Interviewer: The target is a GNAT family acetyltransferase from Eubacteriales, possibly a single domain of it: MRRLCCEKFSDFCEVRLLDEKDVELIYGLGVTNPSFYASNGFVPDKNRIKADLRLLPPGKASDDKYFAGFFLSGRMIAAVDLIDGYPDRRTAFIGFFMVDGSLSGKGTGTKIIDGLMNCLKNQGFHFAQLAYESDNRAAEAFWRKNGFETQSTVETEQGRLIVARRSFKDMQ

The starting design is a 65-residue minibinder: MKAAFRRILRKLSGFLRRRNSPEAEEMVQDLFAELEAIEPDDEEDREMKQLFSQLTYAKAFGPQQ

Backbone model:
């Protein structure tokens, strides 16, 4: 039913799908990124993690969702939530991406995203797409560095929201 | 912009500061239900549904640097 092989998401990590048995691993990753959880006292919430593992955008099924953990020497060092064919059939959507905070500033996130993007390109995707808050300067810098360009901007009272995408120029 | 989209925009705005909290789970489901209920009149409405749907699904991102 699933058409992607998540083992191909990385050349240097072991990659597998995560499910409810992995909530503790995801929690552990989250505690290394406390600013991400500022609205929850700087810690993740396990019930929210369970909900995020199940969450699907409109029109998608569980077989379209790849909530994957990236493991190096048996340790999970990153996780992604990837949706195949969202918002359209030629696009892969990144709903969540987090790298272990202990690896900050070492280029690990870039290396993981490069491998993932190469996998998506080889699979025939035209775009990878995501959203972030422009006030999150680290996220904006990271995604722009990784070739994600602004497609849409929404102004809110609480900040600007960006939808950005990376184009795979080998679209024959 | 339709009034329905303005309501969703206000909810998205209030959601941003609580995006990664346990309370946000119900907010996300409510927003998806409201988006699904909108009957688009034209292509602009369809694009706005898609845009707000993506903003509702996404979480804050990026390695902390």
């Amino acid at each position: 039913m699933r058409r992607l092989c998540c083992e191909k998401f990385s050349d240097f990590c072991e990659v597998r799908l995560l499910d409810e048995k992995d909530v503790e691993l995801i929690y552990g990753l989250g505690v290394t990124n406390p600013s991400f959880y500022a609205s929850n006292g700087f810690v993740p919430d396990k019930n929210r993690i369970k909900a995020d593992l199940r969450l699907l955008p409109p029109g998608k099924a569980s077989d379209d969702k790849y909530f994957a953990g990236f493991f190096l020497s048996g340790r999970m060092i990153a996780a992604v939530d990837l949706i195949d064919g969202y918002p359209d059939r030629r696009t892969a959507f990144i709903g969540f991406f987090m790298v272990d905070g202990s690896l900050s500033g070492k280029g690990t996130g870039t290396k993981i995203i490069d491998g993932l993007m190469n996998c998506l390109k080889n699979q025939g995707f035209h775009f990878a797409q995501l959203a972030y808050e422009s006030d999150n300067r680290a996220a904006e810098a990271f995604w722009r560095k990784n070739g994600f360009e602004t497609q849409s901007t929404v102004e809110t009272e609480q900040g600007r929201l960006i939808v950005a995408r990376r184009s795979f120029k080998d679209m024959q | 912009m339709k009034a329905a989209f303005r309501r969703i925009l206000r909810k998205l705005s209030g959601f941003l500061r609580r995006r990664n909290s346990p309370e946000a789970e119900e907010m996300v489901q409510d927003l998806f239900a409201e988006l699904e209920a909108i009957e688009p009149d034209d292509e602009e409405d369809r694009e706005m549904k898609q845009l707000f749907s993506q903003l509702t699904y996404a979480k804050a991102f990026g390695p902390q640097q």

How does it sit?

Designer: All structures and binding effects here come from computation, not measurement. The binder's third helix makes much of the contact. Its Leu51 and Leu55 rest against target Val154 and Val163, while its Tyr57 lies among target Leu55, Leu56, Pro57, Ile83 and Phe93 and hydrogen-bonds to Lys65 and Asp81. The first helix runs beside target Glu157 and Gln158, and the tail reaches toward target Tyr132 and Phe142.

Interviewer: What happens with the binder mutations p.Arg17Leu, p.Leu51Tyr and p.Tyr57Met?

Designer: Predicted affinity falls sharply, and no reliable pose emerges. Arg17 originally touches target Gln158, Leu51 sits against valines, and Tyr57 combines ring contacts with hydrogen bonds that methionine cannot reproduce. Losing that tyrosine is a plausible cause, but the mutations aren't separated.

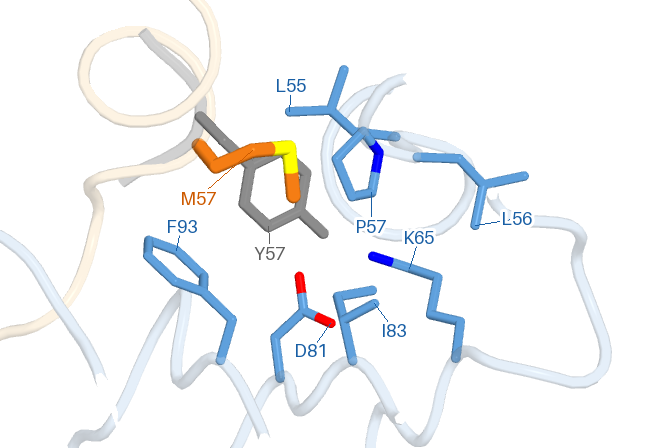
The p.Tyr57Met site near target Lys65, Asp81 and Phe93, with the old side chain gray, the new one orange and target residues blue. The close-ups each come from a single predicted structure, whose polar contacts are dashed; the description keeps to bonds found in a majority of the models.

Interviewer: And p.Asn20Ser, p.Gln54Ala and p.Phe61Tyr?

Designer: That variant is less likely to bind, by the model. Ser20 trades a hydrogen bond to target Phe36 for bonds to Ser39. Ala54 still touches target Phe93 but gives up Tyr86, Pro87 and Gln129. Residue 61 leaves target Ala131, Tyr132 and Asn136 for Phe36. Any of these could contribute.

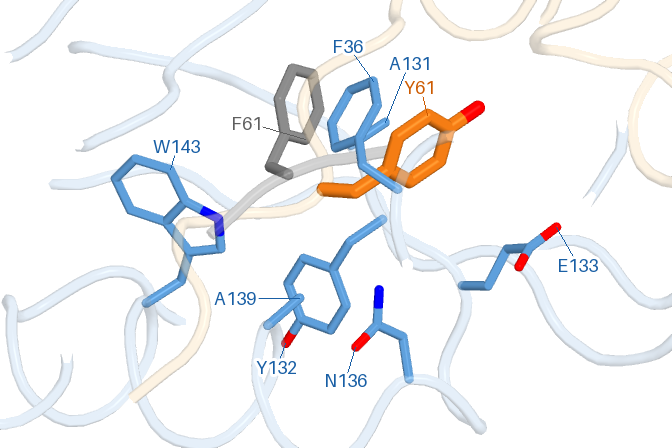
The p.Phe61Tyr site with target Phe36, Ala131, Tyr132 and Asn136.

Interviewer: What about p.Arg19Lys, in the loop after the first helix?

Designer: Predicted affinity is about the same. Lysine keeps the backbone hydrogen bond to target Arg48 but loses the salt bridge to Glu133, suggesting that bridge is dispensable.

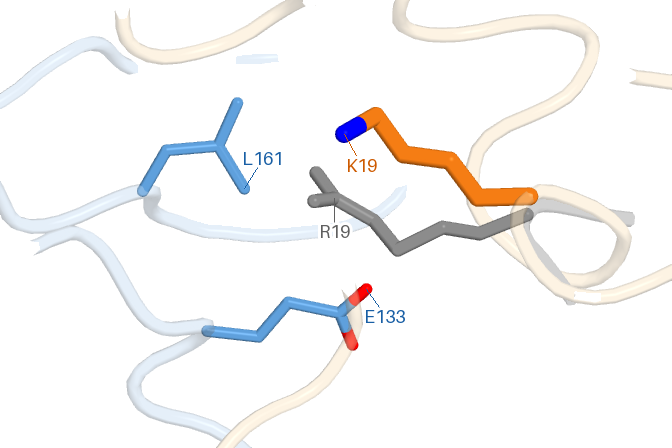
The p.Arg19Lys site with target Glu133 and Leu161.

Interviewer: Suppose p.Arg19Lys comes with p.Tyr57Glu and p.Gly62Trp?

Designer: The combination is computed to be strongly unfavorable, with no dependable placement of the binder. Lys19 is tolerated alone, so suspicion falls on the others. Glu57 would put a negative charge among hydrophobic residues near target Asp81, and Trp62 adds bulk where glycine only grazes target Phe97, Ala139 and Trp143.

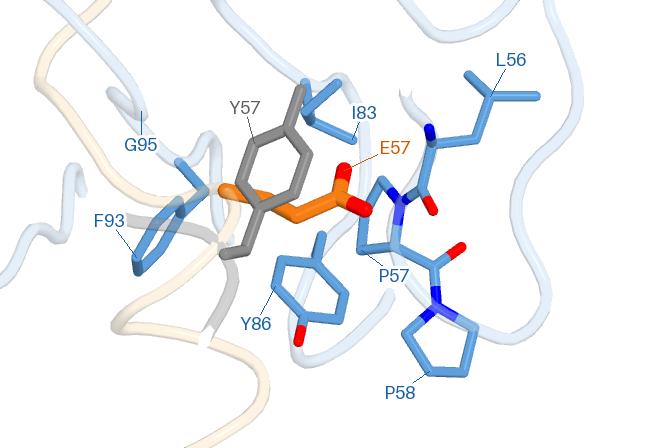
The p.Tyr57Glu variant laid onto the earlier pose, with target Leu56, Ile83 and Phe93.

Interviewer: How does p.Ser53Asp fare in the third helix?

Designer: It is computed to be neutral. Serine's hydrogen bond to target Tyr86 gives way to contact with Pro58, and binder Lys59 gains a salt bridge to target Asp81. These exchanges may balance out.

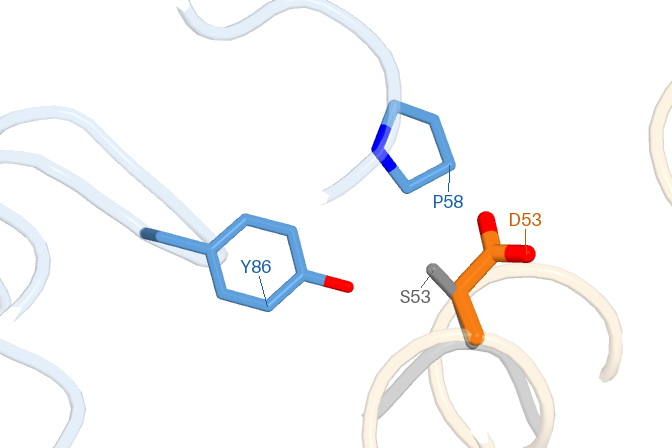
The p.Ser53Asp site with target Pro58 and Tyr86.

Interviewer: And p.Val28Ala, in the second helix?

Designer: Predicted affinity hardly moves. The shorter side chain loses target Leu55, while binder Ala24 meets target Arg48. The valine contact appears peripheral.

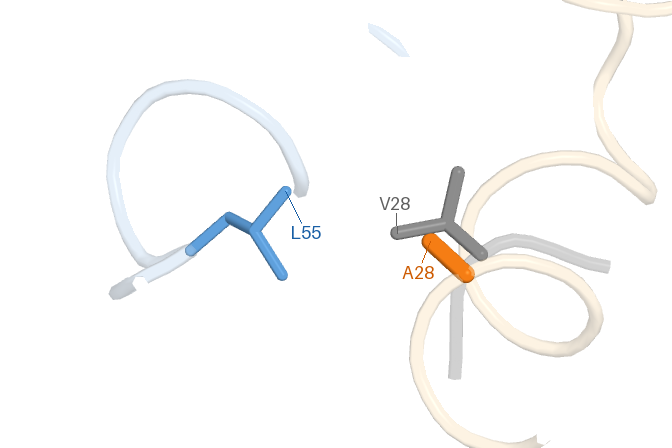
The p.Val28Ala site with target Leu55.

Interviewer: What does p.Arg19Asp do?

Designer: It is expected to reduce affinity. The backbone bond to target Arg48 survives, but the Glu133 bridge goes, and neighboring binder Asn20 loses target Phe36. Lysine also forfeits that bridge without penalty, so the cause may be the negative charge or the disturbed loop.

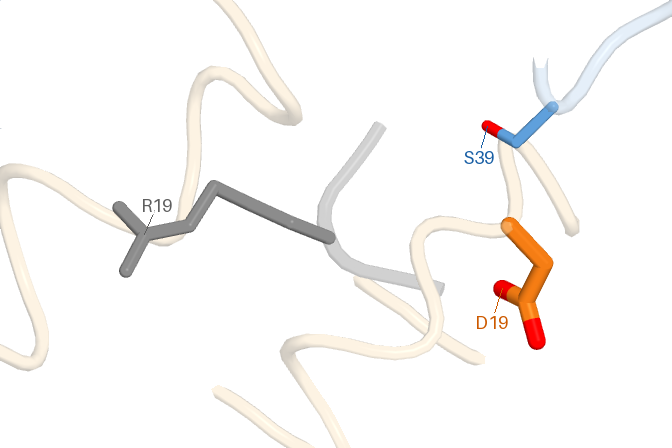
The p.Arg19Asp site with target Ser39, the old binder laid onto the new pose.

Interviewer: Take p.Asn20Asp, p.Leu55Ala and p.Phe61Lys together.

Designer: Predicted affinity is lower. The pose shifts, and Asp20 leaves target Phe36 and Tyr37 for Phe42 and Arg48. Lys61 moves to a salt bridge with target Asp81, though close to the similarly charged Lys65. Ala55 scarcely reaches target Val154 and Leu161. Losing leucine's hydrophobic contact may outweigh the new bridge, but no mutation is isolated.

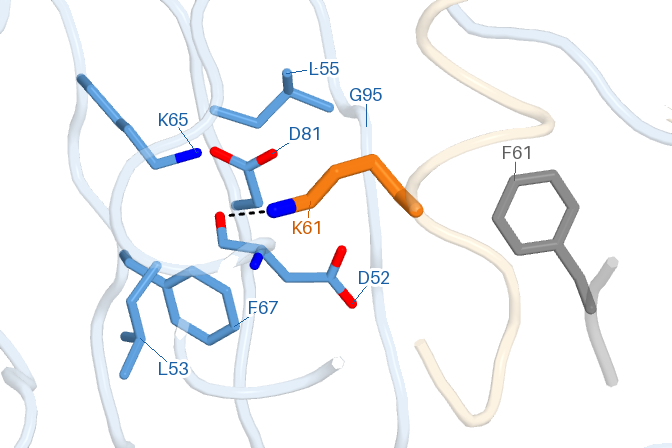
The p.Phe61Lys site with target Asp52, Lys65 and Asp81, the old binder laid onto the new pose.

Interviewer: What about p.Pro22Ala, p.Glu25Leu and p.Lys59Arg?

Designer: They leave predicted affinity essentially unchanged. Ala22 keeps contact with target Asp45, and Leu25 exchanges a salt bridge to target Arg54 for contact with Arg48. Arg59 bridges to target Asp52 and Asp81 but also approaches Lys65, so gains and costs may cancel.

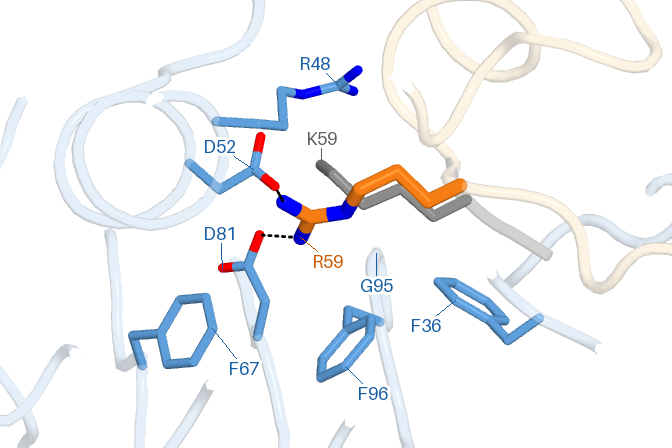
The p.Lys59Arg site with target Asp52, Asp81 and Phe96.

Interviewer: In the tail, how does p.Gln64Met do?

Designer: The variant is about as likely to bind, by the model. Glutamine's hydrogen bonds to target Ser35 and Ser104 are replaced by hydrophobic contacts with Phe97, Val99 and Phe142. The tail seems to have comparable resting places.

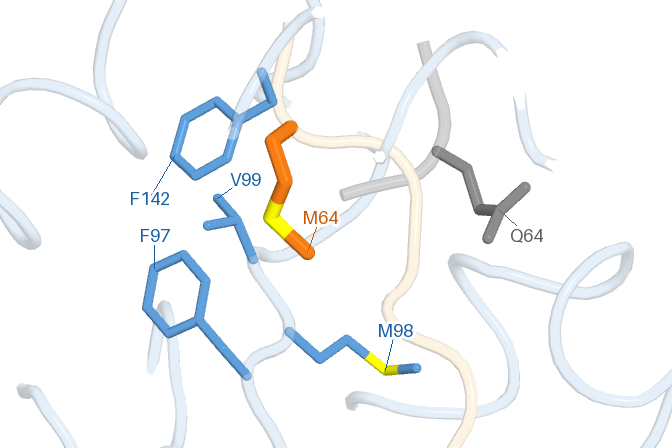
The p.Gln64Met site with target Phe97, Val99 and Phe142, the old binder laid onto the new pose.

Interviewer: And its neighbor, p.Gln65Lys?

Designer: Predicted affinity holds steady. Lysine rests against target Ser104, which glutamine only brushes, while binder Gln64 loses its bond to that serine.

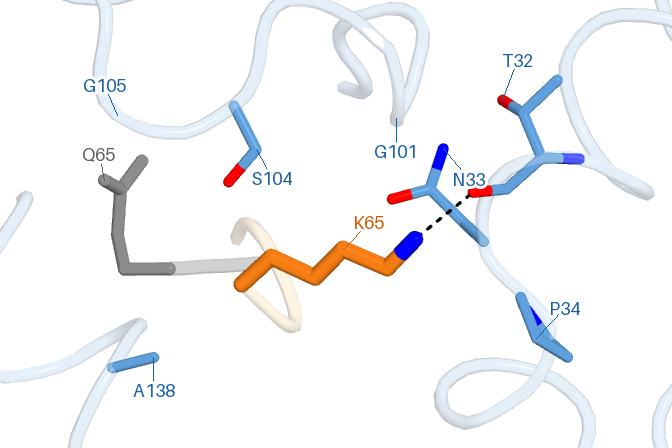
The p.Gln65Lys site with target Ser104 and Gly105.

Interviewer: Back in the third helix, what about p.Gln54Met?

Designer: No real change in affinity is expected. Methionine loses the hydrogen bond to target Gln129 but keeps Tyr86, Pro87 and Phe93 and reaches Val163. Filling this space may matter more than polarity.

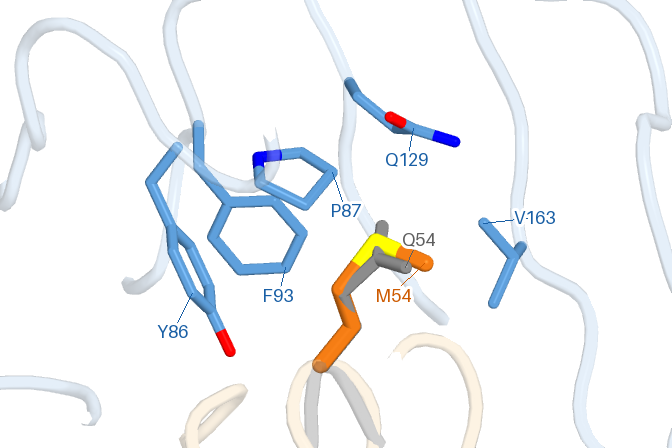
The p.Gln54Met site with target Tyr86, Pro87, Phe93, Gln129 and Val163.

Interviewer: What comes of p.Ala24Ser?

Designer: It is computed to make little difference. This second-helix alanine hardly reaches target Arg48, and serine adds a hydrogen bond to it, perhaps merely replacing one to water. The starting design is still the parent sequence.

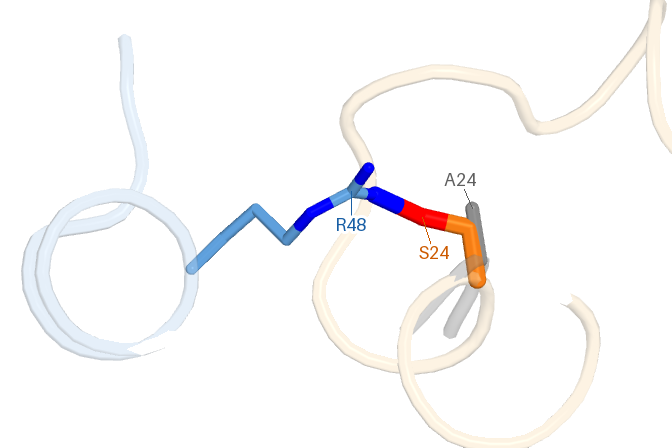
The p.Ala24Ser site with target Arg48.

Interviewer: How about p.Leu9Arg, p.Arg18Lys and p.Glu26Ala?

Designer: Predicted affinity rises, and this becomes the parent sequence. Arg9, in the first helix, lies against target Val154, which leucine only skims, and binder Leu12 gains target Leu161. Residue 18 still just grazes target Ser39, and residue 26 has no lasting contact before or after. These modest changes don't establish which mutation helps.

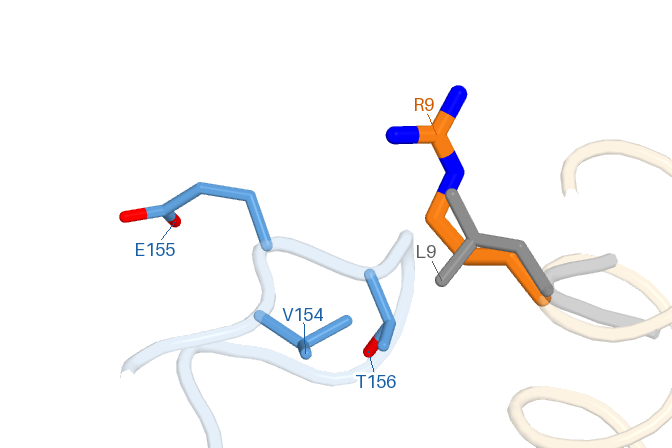
The p.Leu9Arg site with target Val154, Glu155 and Thr156.

Interviewer: On that parent sequence, what does p.Phe61Leu do?

Designer: It is expected to enhance affinity, and it is carried forward. In the parent sequence, this tail phenylalanine makes only glancing contact around target Ala131 and Tyr132. Leucine instead settles against target Asp52, Leu55 and Gly95, where a smaller, uncharged side chain may fit better. The pose shifts too: binder Leu16 moves from target Leu161 to Thr156, and binder Arg17 forms a salt bridge with target Glu157. The benefit may come from the whole rearrangement.

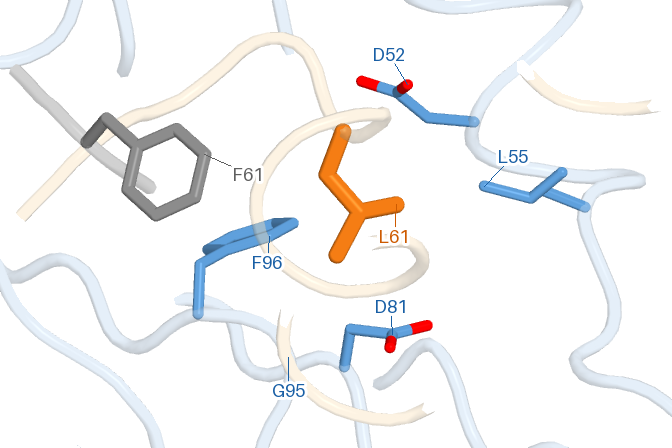
The p.Phe61Leu site with target Asp52, Leu55 and Gly95, the old binder laid onto the new pose.

Interviewer: And adding p.Leu51Met?

Designer: Predicted affinity falls, so Leu51 stays. Methionine retains target Ser152 but loses Val154 and Val163. Branched leucine probably fits those strand residues more snugly.

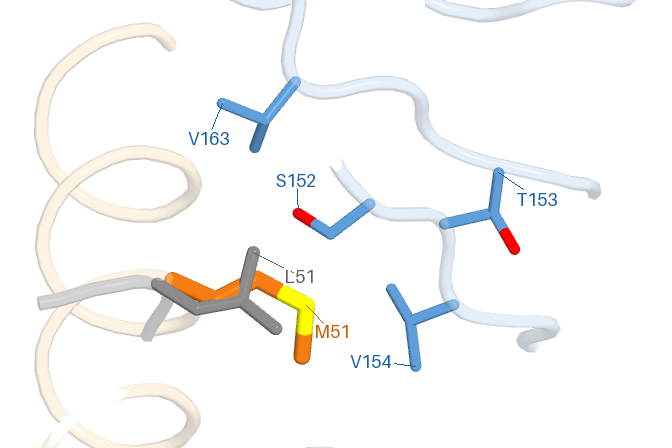
The p.Leu51Met site with target Ser152, Val154 and Val163.

Interviewer: What about p.Ser13Gly, in the first helix?

Designer: It is computed to be unfavorable and isn't kept. Serine touches target Glu157, whereas glycine only skirts Thr156 and Gln158. The pose shifts, and binder Arg17 loses its bridge to target Glu157. Glycine may also loosen the helix.

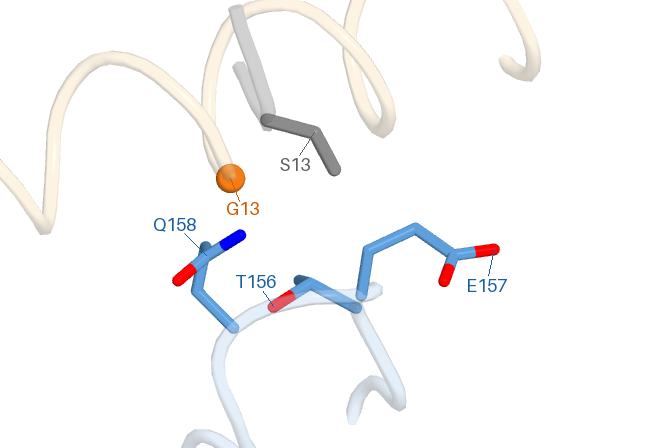
The p.Ser13Gly site with target Thr156, Glu157 and Gln158.

Interviewer: Which design comes out best overall?

Designer: The one from round 15, carrying p.Leu9Arg, p.Arg18Lys, p.Glu26Ala and p.Phe61Leu. Its predicted affinity is higher than the starting design's, and its interface is confidently modelled: MKAAFRRIRRKLSGFLRKRNSPEAEAMVQDLFAELEAIEPDDEEDREMKQLFSQLTYAKALGPQQ

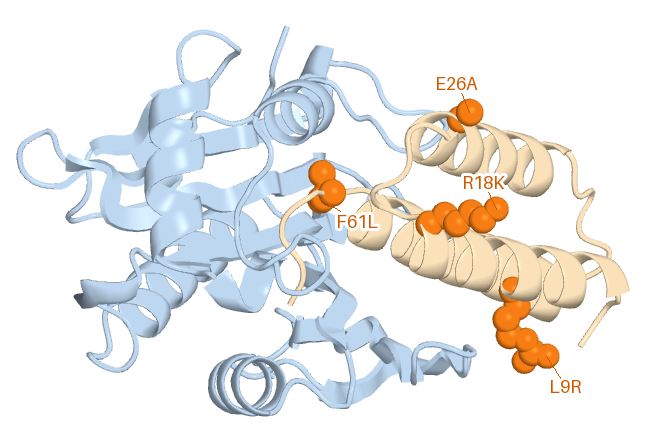
The final complex, with the target pale blue, the binder pale orange and side chains that differ from the start as orange spheres.

Interviewer: So what does this target want from a binder?

Designer: The predictions favor a third helix with leucines at 51 and 55 against target Val154 and Val163, a long uncharged side chain at 54 beside target Tyr86 and Phe93, and tyrosine at 57 reaching target Lys65 and Asp81. The evidence for keeping 55 and 57, and against shortening 54, comes from combined mutations.

They also favor leucine at 61 near target Asp52 and Gly95, and a first helix that presents Ser13 and Arg17 to target Glu157. Binder positions 24, 28, 53, 64 and 65 tolerate the substitutions tried, at least in the starting design. The predictions argue against methionine at 51, glycine at 13 and aspartate at 19, and suggest particular caution about replacing Tyr57.